# A Minibinder Against a Bacterial Adenosine Kinase

The target was a bacterial adenosine kinase, an enzyme that phosphorylates adenosine.

Target sequence: MRILVFGSLAYDRIMSFPGRFSDHILPDKLHVLSVCFVLEGLQEKFGGTAGNIAYSLSLLGDSPTIVSSVGKDFEPYAAWLAKHGLTMQGIRRVPDDFTAGAYITTDQADNQITAFNPGAMRTPAGFAPDGLDPARTLGIVAPGCLSDMKHYSARFKELGIPFFFDPGQNITAFSGEELQEMLTGADYLITNDYELELILKATGLGKEMLLHRVGTLITTLGEKGCLINEKGQETAVPAARVAKVADPTGAGDSFRAGLMRGIAQGRPLPVAARMGAVCAAYCVEQHGTQEHAFTQEAFWARYEENFGKPE

Starting minibinder, 63 residues: SERDRILRIPEVIARFYRDIVDDGMIVVANLKDEDGDRLEIIINLRTNKAYAFHRGDFYVFEL

In silico complex, binder last:
């Protein structure tokens, strides 16, 4: 089973503001917009939804094809991908652009503002799935180039390639009609509860009509786990236990990786979701989205400790 | 009103980031109010729309 991961590859640039945003950004006093904040520390980490999903898949022993666009500054990330057995095959280099960047600023009260600069992600990846066997391919359309999200959701349906529709923050970038078109016929729609509400409002669909348009709805609920809804039959899957949450960033992407790995292995959907829960647990215990690691032995031991033997 | 108070936050953030970042940017703010309750905001600078979630309520703003 071949996994295609369409989405973003980005550098996460993480900075600290040595104060509280509320002390410096007062609605009644912010008449001047050109304020420069002195920030402390700068960490650069590998990120982007497709990168995060592919990284966790590599830990699970998979070698997905990443479908994305990157800029002239991508060589450090390319070396990281190669270290984990991930190829550049589906990744387009855009020589005149920089790789997408997330500029993440956290204040002393743990408030966070993230600005995302798309850069090369504006350019379509150009990967053609046409030669792939639909019976042996599983895709995901995650947040990335907007035209590509439309293109790949349509193309996977045309080719009969089963796929996840995972629109994330890009829900707000599409009309209700565009969202309805992209999600209709997807084998899986995966959202958190907030994103689901955004989709229902943007499309004007009721939840029952949405369930008729997709194969399976998977709603993530953070520490409460997830809900799997197959044509009105709902199954709850609890979260895996976490000793300490260091950083919840990337938990959703790690969940998607474990879920997709289980589905690609032909496991029952609740088992695949539990694999996602275990991946997410490892991810949240580290700062960053690609900083966790595990052996196959440790992974399955943790699965069994939380959920019993896989069925 | 509570809606008007919440609207001021994405207005300020959007004004600040619109002068700094490129066309098509999305800004996400994960904030806590004075009671410690989460306030999550998404700002689409291309469409000039903001979305806020606070205490179980959902808000949509035109900026």
């Amino acid at each position: 089973m071949r996994i295609l991961v369409f989405g973003s590859l980005a550098y996460d640039r993480i900075m600290s503001f040595p104060g509280r945003f509320s002390d410096h950004i007062l609605p009644d006093k912010l008449h001047v917009l050109s304020v420069c904040f002195v920030l402390e520390g700068l960490q650069e980490k590998f990120g982007g939804t497709a990168g995060n999903i592919a990284y966790s898949l590599s830990l699970l022993g998979d070698s997905p094809t990443i479908v994305s666009s990157v800029g002239k500054d991508f060589e450090p990330y390319a070396a990281w991908l190669a270290k984990h057995g991930l190829t550049m095959q589906g990744i387009r280099r855009v020589p005149d652009d920089f790789t997408a960047g997330a500029y993440i600023t956290t204040d002393q009260a743990d408030n966070q503002i993230t600005a995302f600069n798309p850069g090369a992600m504006r350019t379509p990846a150009g990967f053609a799935p046409d030669g792939l066997d639909p019976a042996r391919t599983l895709g995901i359309v995650a947040p990335g180039c907007l035209s590509d999200m439309k293109h790949y959701s349509a193309r996977f349906k045309e080719l009969g390639i089963p796929f996840f529709f995972d629109p994330g923050q890009n829900i707000t970038a599409f009309s209700g009609e565009e969202l309805q078109e992209m999600l209709t016929g997807a084998d899986y729609l995966i959202t958190n509860d907030y994103e689901l509400e955004l989709i229902l409002k943007a499309t004007g669909l009721g939840k029952e009509m949405l369930l008729h348009r997709v194969g399976t709805l998977i709603t993530t609920l953070g520490e409460k786990g997830c809900l799997i809804n197959e044509k009105g039959q709902e199954t709850a899957v609890p979260a895996a236990r976490v000793a300490k949450v260091a950083d919840p960033t990337g938990a959703g992407d790690s969940f998607r990786a474990g879920l997709m790995r289980g589905i690609a292995q032909g496991r029952p959907l609740p088992v695949a979701a539990r694999m996602g829960a275990v991946c997410a647990a490892y991810c949240v215990e580290q700062h960053g989205t690609q900083e966790h690691a595990f052996t196959q032995e440790a992974f399955w031991a943790r699965y069994e400790e939380n959920f019993g033997k896989p069925e | 009103s509570e809606r008007d108070r919440i609207l001021r936050i994405p207005e300020v953030i959007a004004r600040f980031y619109r002068d700094i970042v490129d066309d098509g940017m999305i800004v996400v703010a994960n904030l806590k109010d004075e009671d410690g309750d989460r306030l999550e905001i998404i700002i689409n600078l291309r469409t000039n729309k903001a979305y806020a979630f606070h205490r179980g309520d959902f808000y949509v703003f035109e900026l």

The site centred on a target strand running from Asn111 to Asn117, which paired with the binder's first strand. The binder's helix lay against a mostly nonpolar patch that included Ile25, Leu30 and Phe37, while its other strands met helices bearing Thr172, Tyr194 and Leu198.

All structures and binding outcomes here were predicted by computer, and none was measured experimentally. Each variant was compared with the parent sequence, meaning the best design up to that point.

## 1. Isoleucine in place of Val28

Val28, in the binder's first strand, shared a backbone hydrogen bond with target Thr114. Isoleucine was predicted to be harmless but no improvement, and was not kept. It preserved that bond and reached target Gln169, while binder Arg15 lost its hydrogen bond to the backbone of target Leu30.

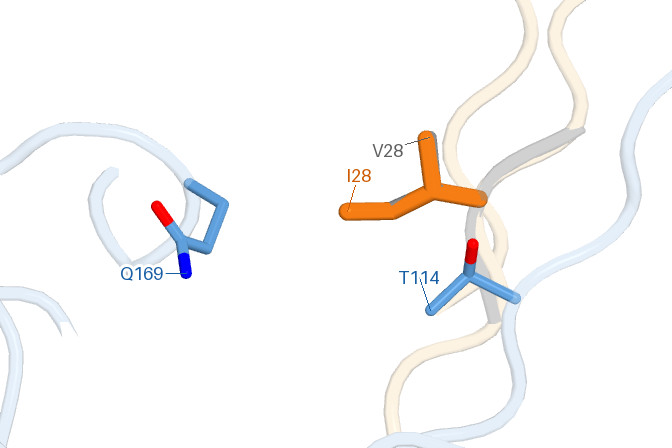
Isoleucine in place of Val28 near Thr114 and Gln169, with the old side chain gray, the new one orange and target residues blue. Throughout, dashed lines are the polar contacts of just the one model drawn; a bond that most other predictions lack is treated as absent in the text.

## 2. Threonine in place of Val12

Val12, on the binder's helix, rested against target Ile25, Pro27 and Leu30. Threonine was predicted to diminish binding greatly, and valine stayed. The model could not place this variant reliably. The two residues are similar in shape, so the likely cost was burying a hydroxyl among nonpolar groups.

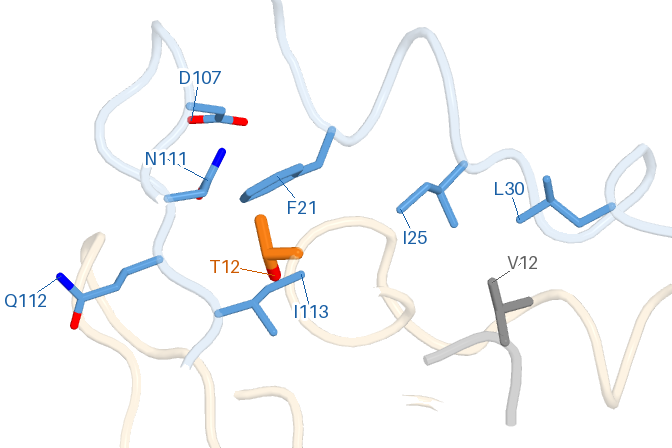
Threonine in place of Val12, overlaid on the parent pose near target Ile25, Leu30 and Ile113.

## 3. Leucine in place of Asn44

From the binder's second strand, Asn44 hydrogen-bonded to target Thr172, including its backbone. The substitution was predicted to be very harmful and was discarded. No dependable complex emerged, plausibly because leucine's hydrocarbon side chain cannot replace the amide's hydrogen bonds.

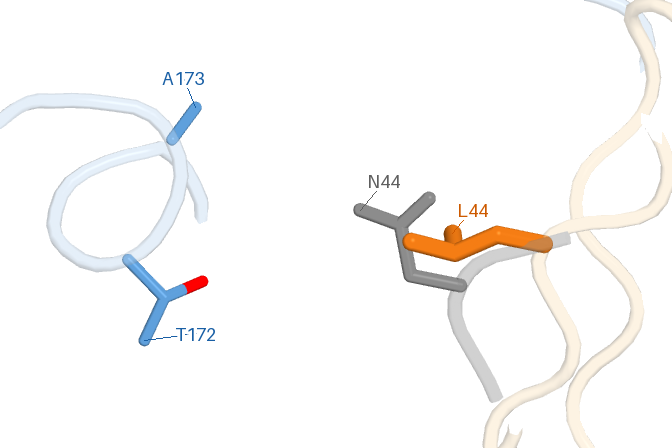
Leucine in place of Asn44, beside target Thr172 and Ala173.

## 4. Glutamine in place of Leu31

Leu31, in the binder's first strand, lay against target Asn111. Glutamine was predicted to diminish binding, so leucine remained. The binder's position became uncertain. Although its target neighbour was polar, leucine may have supplied packing that a flexible amide could not.

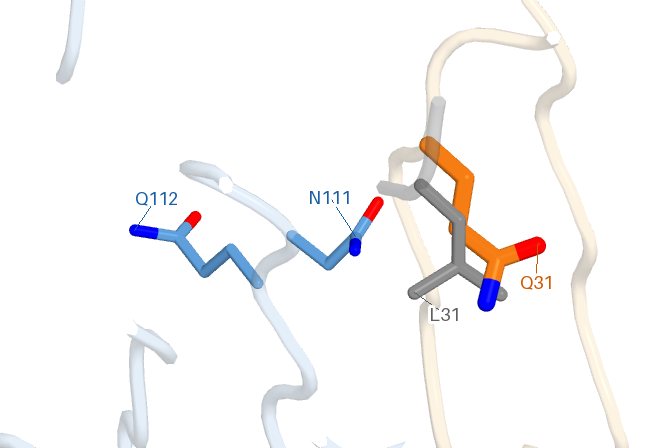
Glutamine in place of Leu31, beside target Asn111 and Gln112.

## 5. Lysine in place of Phe16

Phe16 extended from the binder's helix to touch target Phe37. Lysine was predicted to be harmful and was set aside. With no trustworthy pose to inspect, the simplest inference was that a charged chain substituted poorly for contact between aromatic rings.

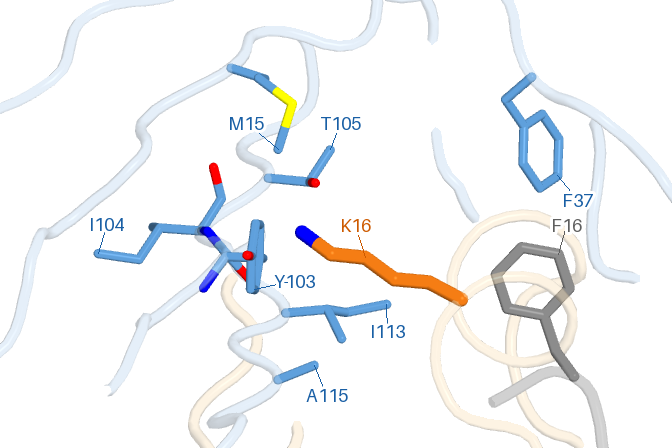
Lysine in place of Phe16, overlaid on the parent pose near target Phe37, Tyr103 and Ile113.

## 6. Arginine in place of Phe16

This variant put a flat, charged group where the binder's ring had met target Phe37. It was predicted to diminish binding sharply and was dropped. Its docking was unresolved. Arginine can stack on aromatic rings, but that apparently did not offset bringing charge to this nonpolar patch.

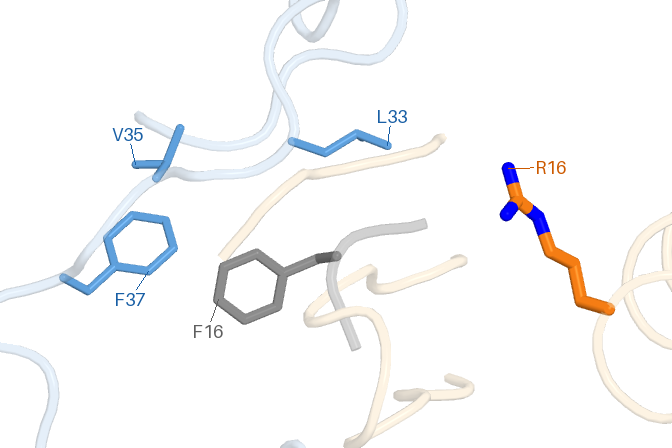
Arginine in place of Phe16, overlaid on the parent pose near target Leu33, Val35 and Phe37.

## 7. Methionine in place of Tyr17

Tyr17, also on the binder's helix, covered target Ile113 and Ala115. Methionine was predicted to be harmful, and tyrosine was retained. The complex could not be modelled with confidence. Nonpolar character alone seemed insufficient, perhaps because a broad, rigid ring covered the strand better.

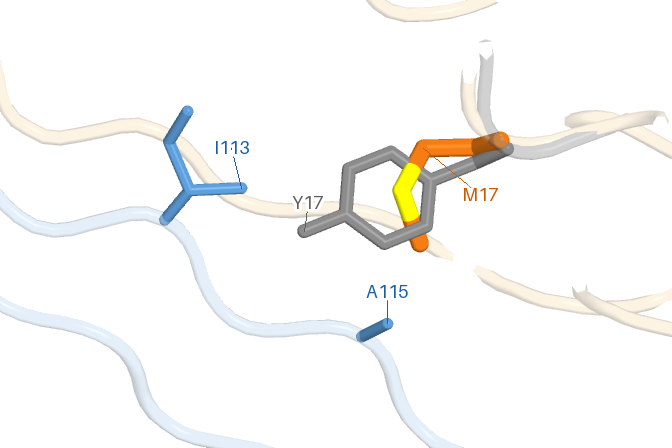
Methionine in place of Tyr17, beside target Ile113 and Ala115.

## 8. Asparagine in place of Phe16

Here a small, neutral amide replaced the binder ring that touched target Phe37. The predicted effect on binding was very harmful, and the parent sequence stood. No reliable arrangement was found. Together with lysine and arginine, this suggested that losing the large nonpolar ring mattered even without added charge.

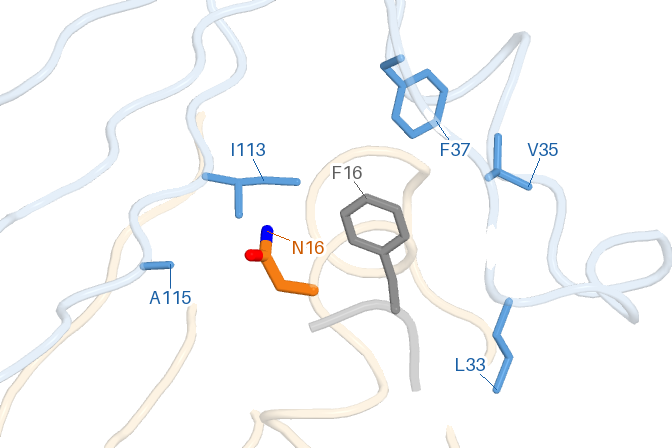
Asparagine in place of Phe16, overlaid on the parent pose near target Leu33, Val35 and Phe37.

## 9. Lysine in place of Tyr17

Lysine replaced the binder's aromatic contact with target Ile113 and Ala115. Binding was predicted to diminish steeply, and the substitution was abandoned. The pose was again uncertain. Like methionine, lysine lacked the ring, and its charge probably added a further penalty beside these nonpolar residues.

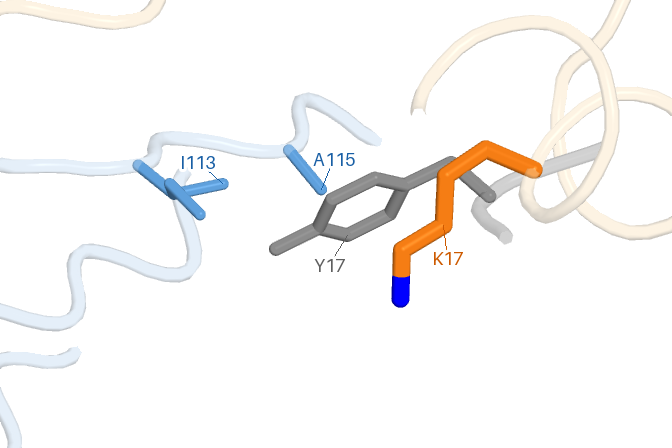
Lysine in place of Tyr17, beside target Ile113 and Ala115.

## 10. Leucine in place of Val28

Binder Val28 engaged target Thr114 through its backbone. Leucine was predicted to leave binding essentially unchanged and was not adopted. The backbone bond survived, as it had with isoleucine. Elsewhere, binder Arg38 gained a salt bridge and hydrogen bond with target Asp110, while binder Ile42 and Phe58 left target Tyr194 and Arg15 lost its bond to target Leu30. These shifts may have offset each other.

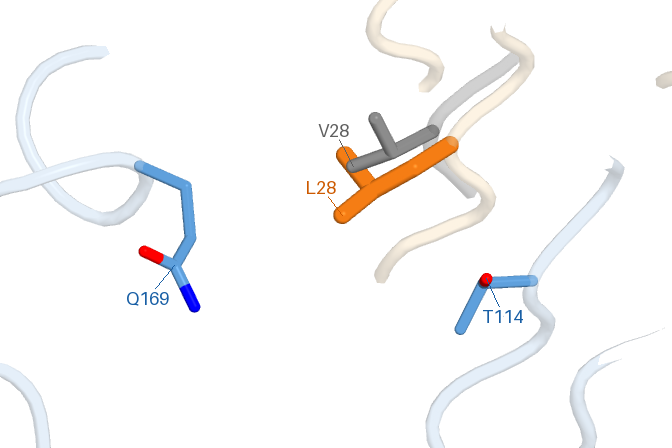
Leucine in place of Val28, near target Thr114 and Gln169.

## 11. Glycine in place of Asn30

Asn30, in the binder's first strand, made a backbone hydrogen bond with target Gln112. Removing the side chain was predicted to be harmless, though without benefit, so asparagine stayed. Glycine made the same bond, suggesting that the main chain did the work here.

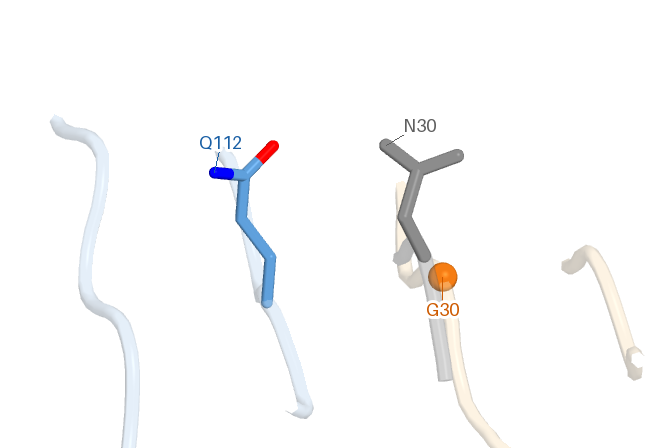
Glycine in place of Asn30, beside target Gln112.

## 12. Valine in place of Tyr51

Tyr51, in the binder's third strand, leaned on target Thr172 and Leu198. Valine was predicted to diminish binding and was not carried forward. It yielded no convincing pose, and was probably too short to span the gap to these helices.

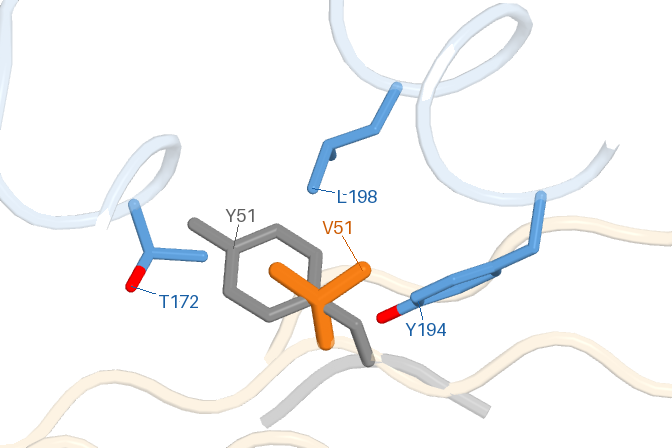
Valine in place of Tyr51, near target Thr172, Tyr194 and Leu198.

## 13. Tyrosine in place of Phe53

Phe53, further along that binder strand, contacted target Tyr194. Tyrosine was predicted to boost binding and entered the parent sequence. It kept that contact and also touched target Asp193 and Glu197. Binder Ile26 and Val28 reached target Gln169, although Arg15 lost its bond to target Leu30. A hydroxyl plausibly suited the acidic surroundings, but no hydrogen bond from it was evident.

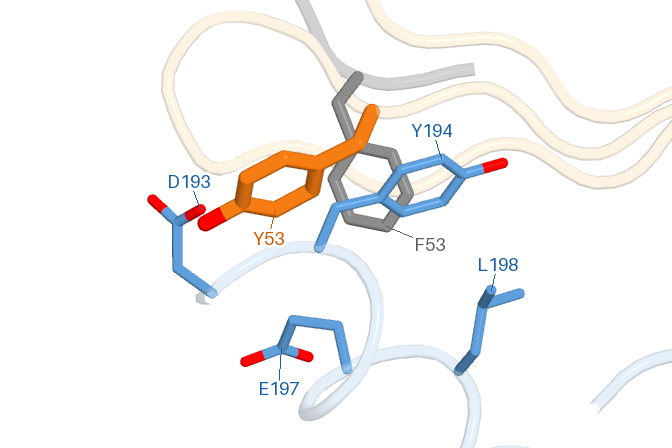
Tyrosine in place of Phe53, near target Asp193, Tyr194, Glu197 and Leu198.

## 14. Alanine in place of Gly24

Gly24, in the loop before the binder's first strand, had no consistent target contact. Alanine was predicted to be helpful and was kept. It only grazed target Phe116 and Asn117, while binder Val28 gained contact with target Phe116, and binder Arg8 with target Pro27. The methyl group may have steadied the loop leading into the paired strand.

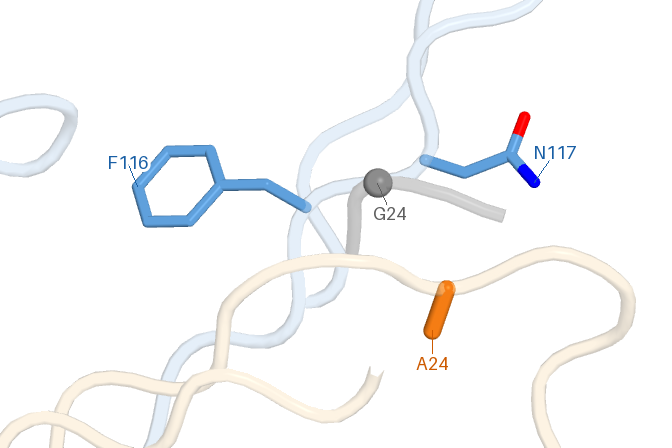
Alanine in place of Gly24 near target Phe116 and Asn117, with the earlier binder overlaid on the new pose.

## 15. Arginine in place of Ile20

Ile20, on the binder's helix, made no lasting contact with the target. Arginine was predicted to boost binding and joined the parent sequence. It made no lasting contact in this variant either, so the contacts did not explain the gain.

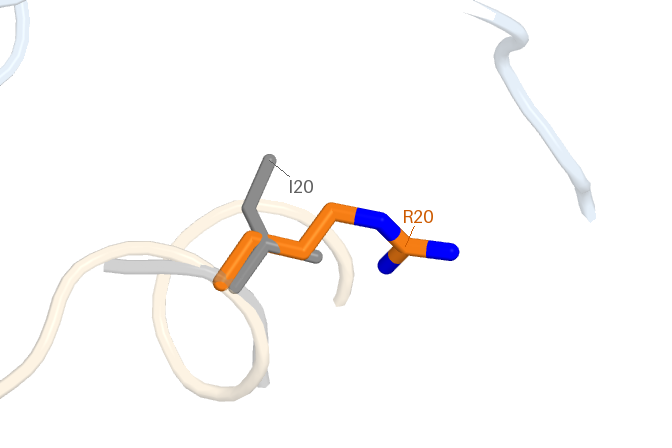
Arginine in place of Ile20, with no target residue close enough to draw.

## 16. Glutamate in place of Arg46

Arg46 occupied a binder loop, with no regular partner on the target. Reversing its charge was predicted to be helpful, and the substitution was retained. Glu46 formed a salt bridge with target Arg122, probably turning repulsion into attraction. Binder Phe16, Met25 and Ile26 also gained contacts with target Leu33, Pro118 and Asn170, respectively.

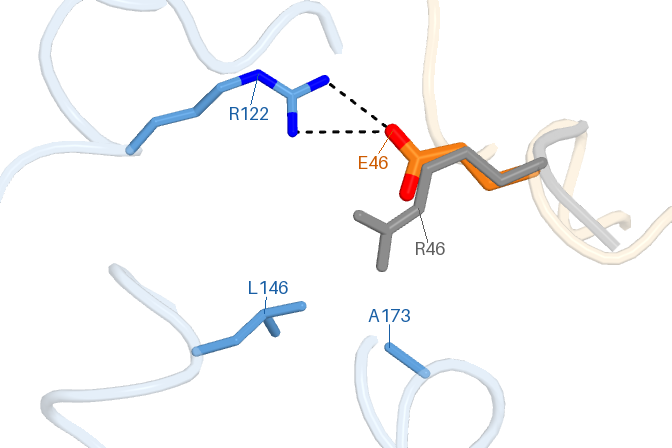
Glutamate in place of Arg46, near target Arg122, Leu146 and Ala173.

## The resulting design

The best design combined Tyr53, Ala24, Arg20 and Glu46, and was predicted to bind far better than the starting one.

Final sequence: SERDRILRIPEVIARFYRDRVDDAMIVVANLKDEDGDRLEIIINLETNKAYAYHRGDFYVFEL

In its confidently modelled interface, binder Arg20 now hydrogen-bonded to target Ser34, and binder Asp23 joined Glu46 in pairing with target Arg122. Of Tyr53's contacts, only target Tyr194 remained.

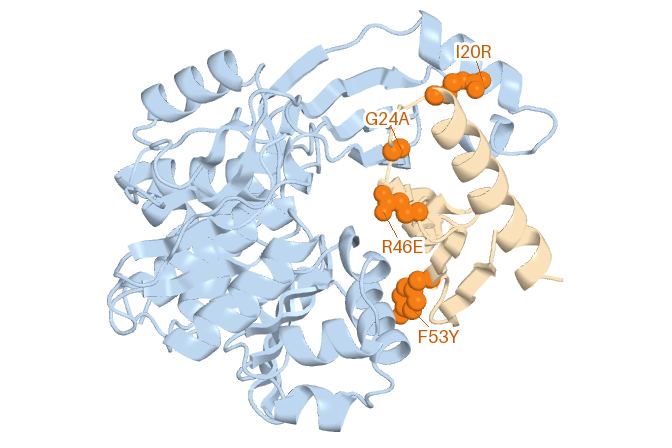
The final complex, with the target pale blue, the binder pale orange and side chains that differ from the start as orange spheres.

## What the target asked of a binder

The predictions favored a binder strand paired through its backbone with target Gln112, Thr114 and Phe116. Binder positions 28 and 30 tolerated the substitutions tried, whereas position 31 preferred leucine to glutamine. On the helix, the predictions favored nonpolar Val12 and aromatic Phe16 and Tyr17 against the target's hydrophobic patch. Across the sheet, they favored Asn44 for hydrogen bonding to target Thr172, and tyrosines at 51 and 53 against the helix carrying target Tyr194 and Leu198.

At the margins, predicted gains came from an acidic residue at 46 facing target Arg122 and, for less clear reasons, alanine at 24 and arginine at 20. The changes to avoid were polar or charged groups in the hydrophobic patch, loss of the rings at 16, 17 or 51, and a nonpolar replacement for Asn44.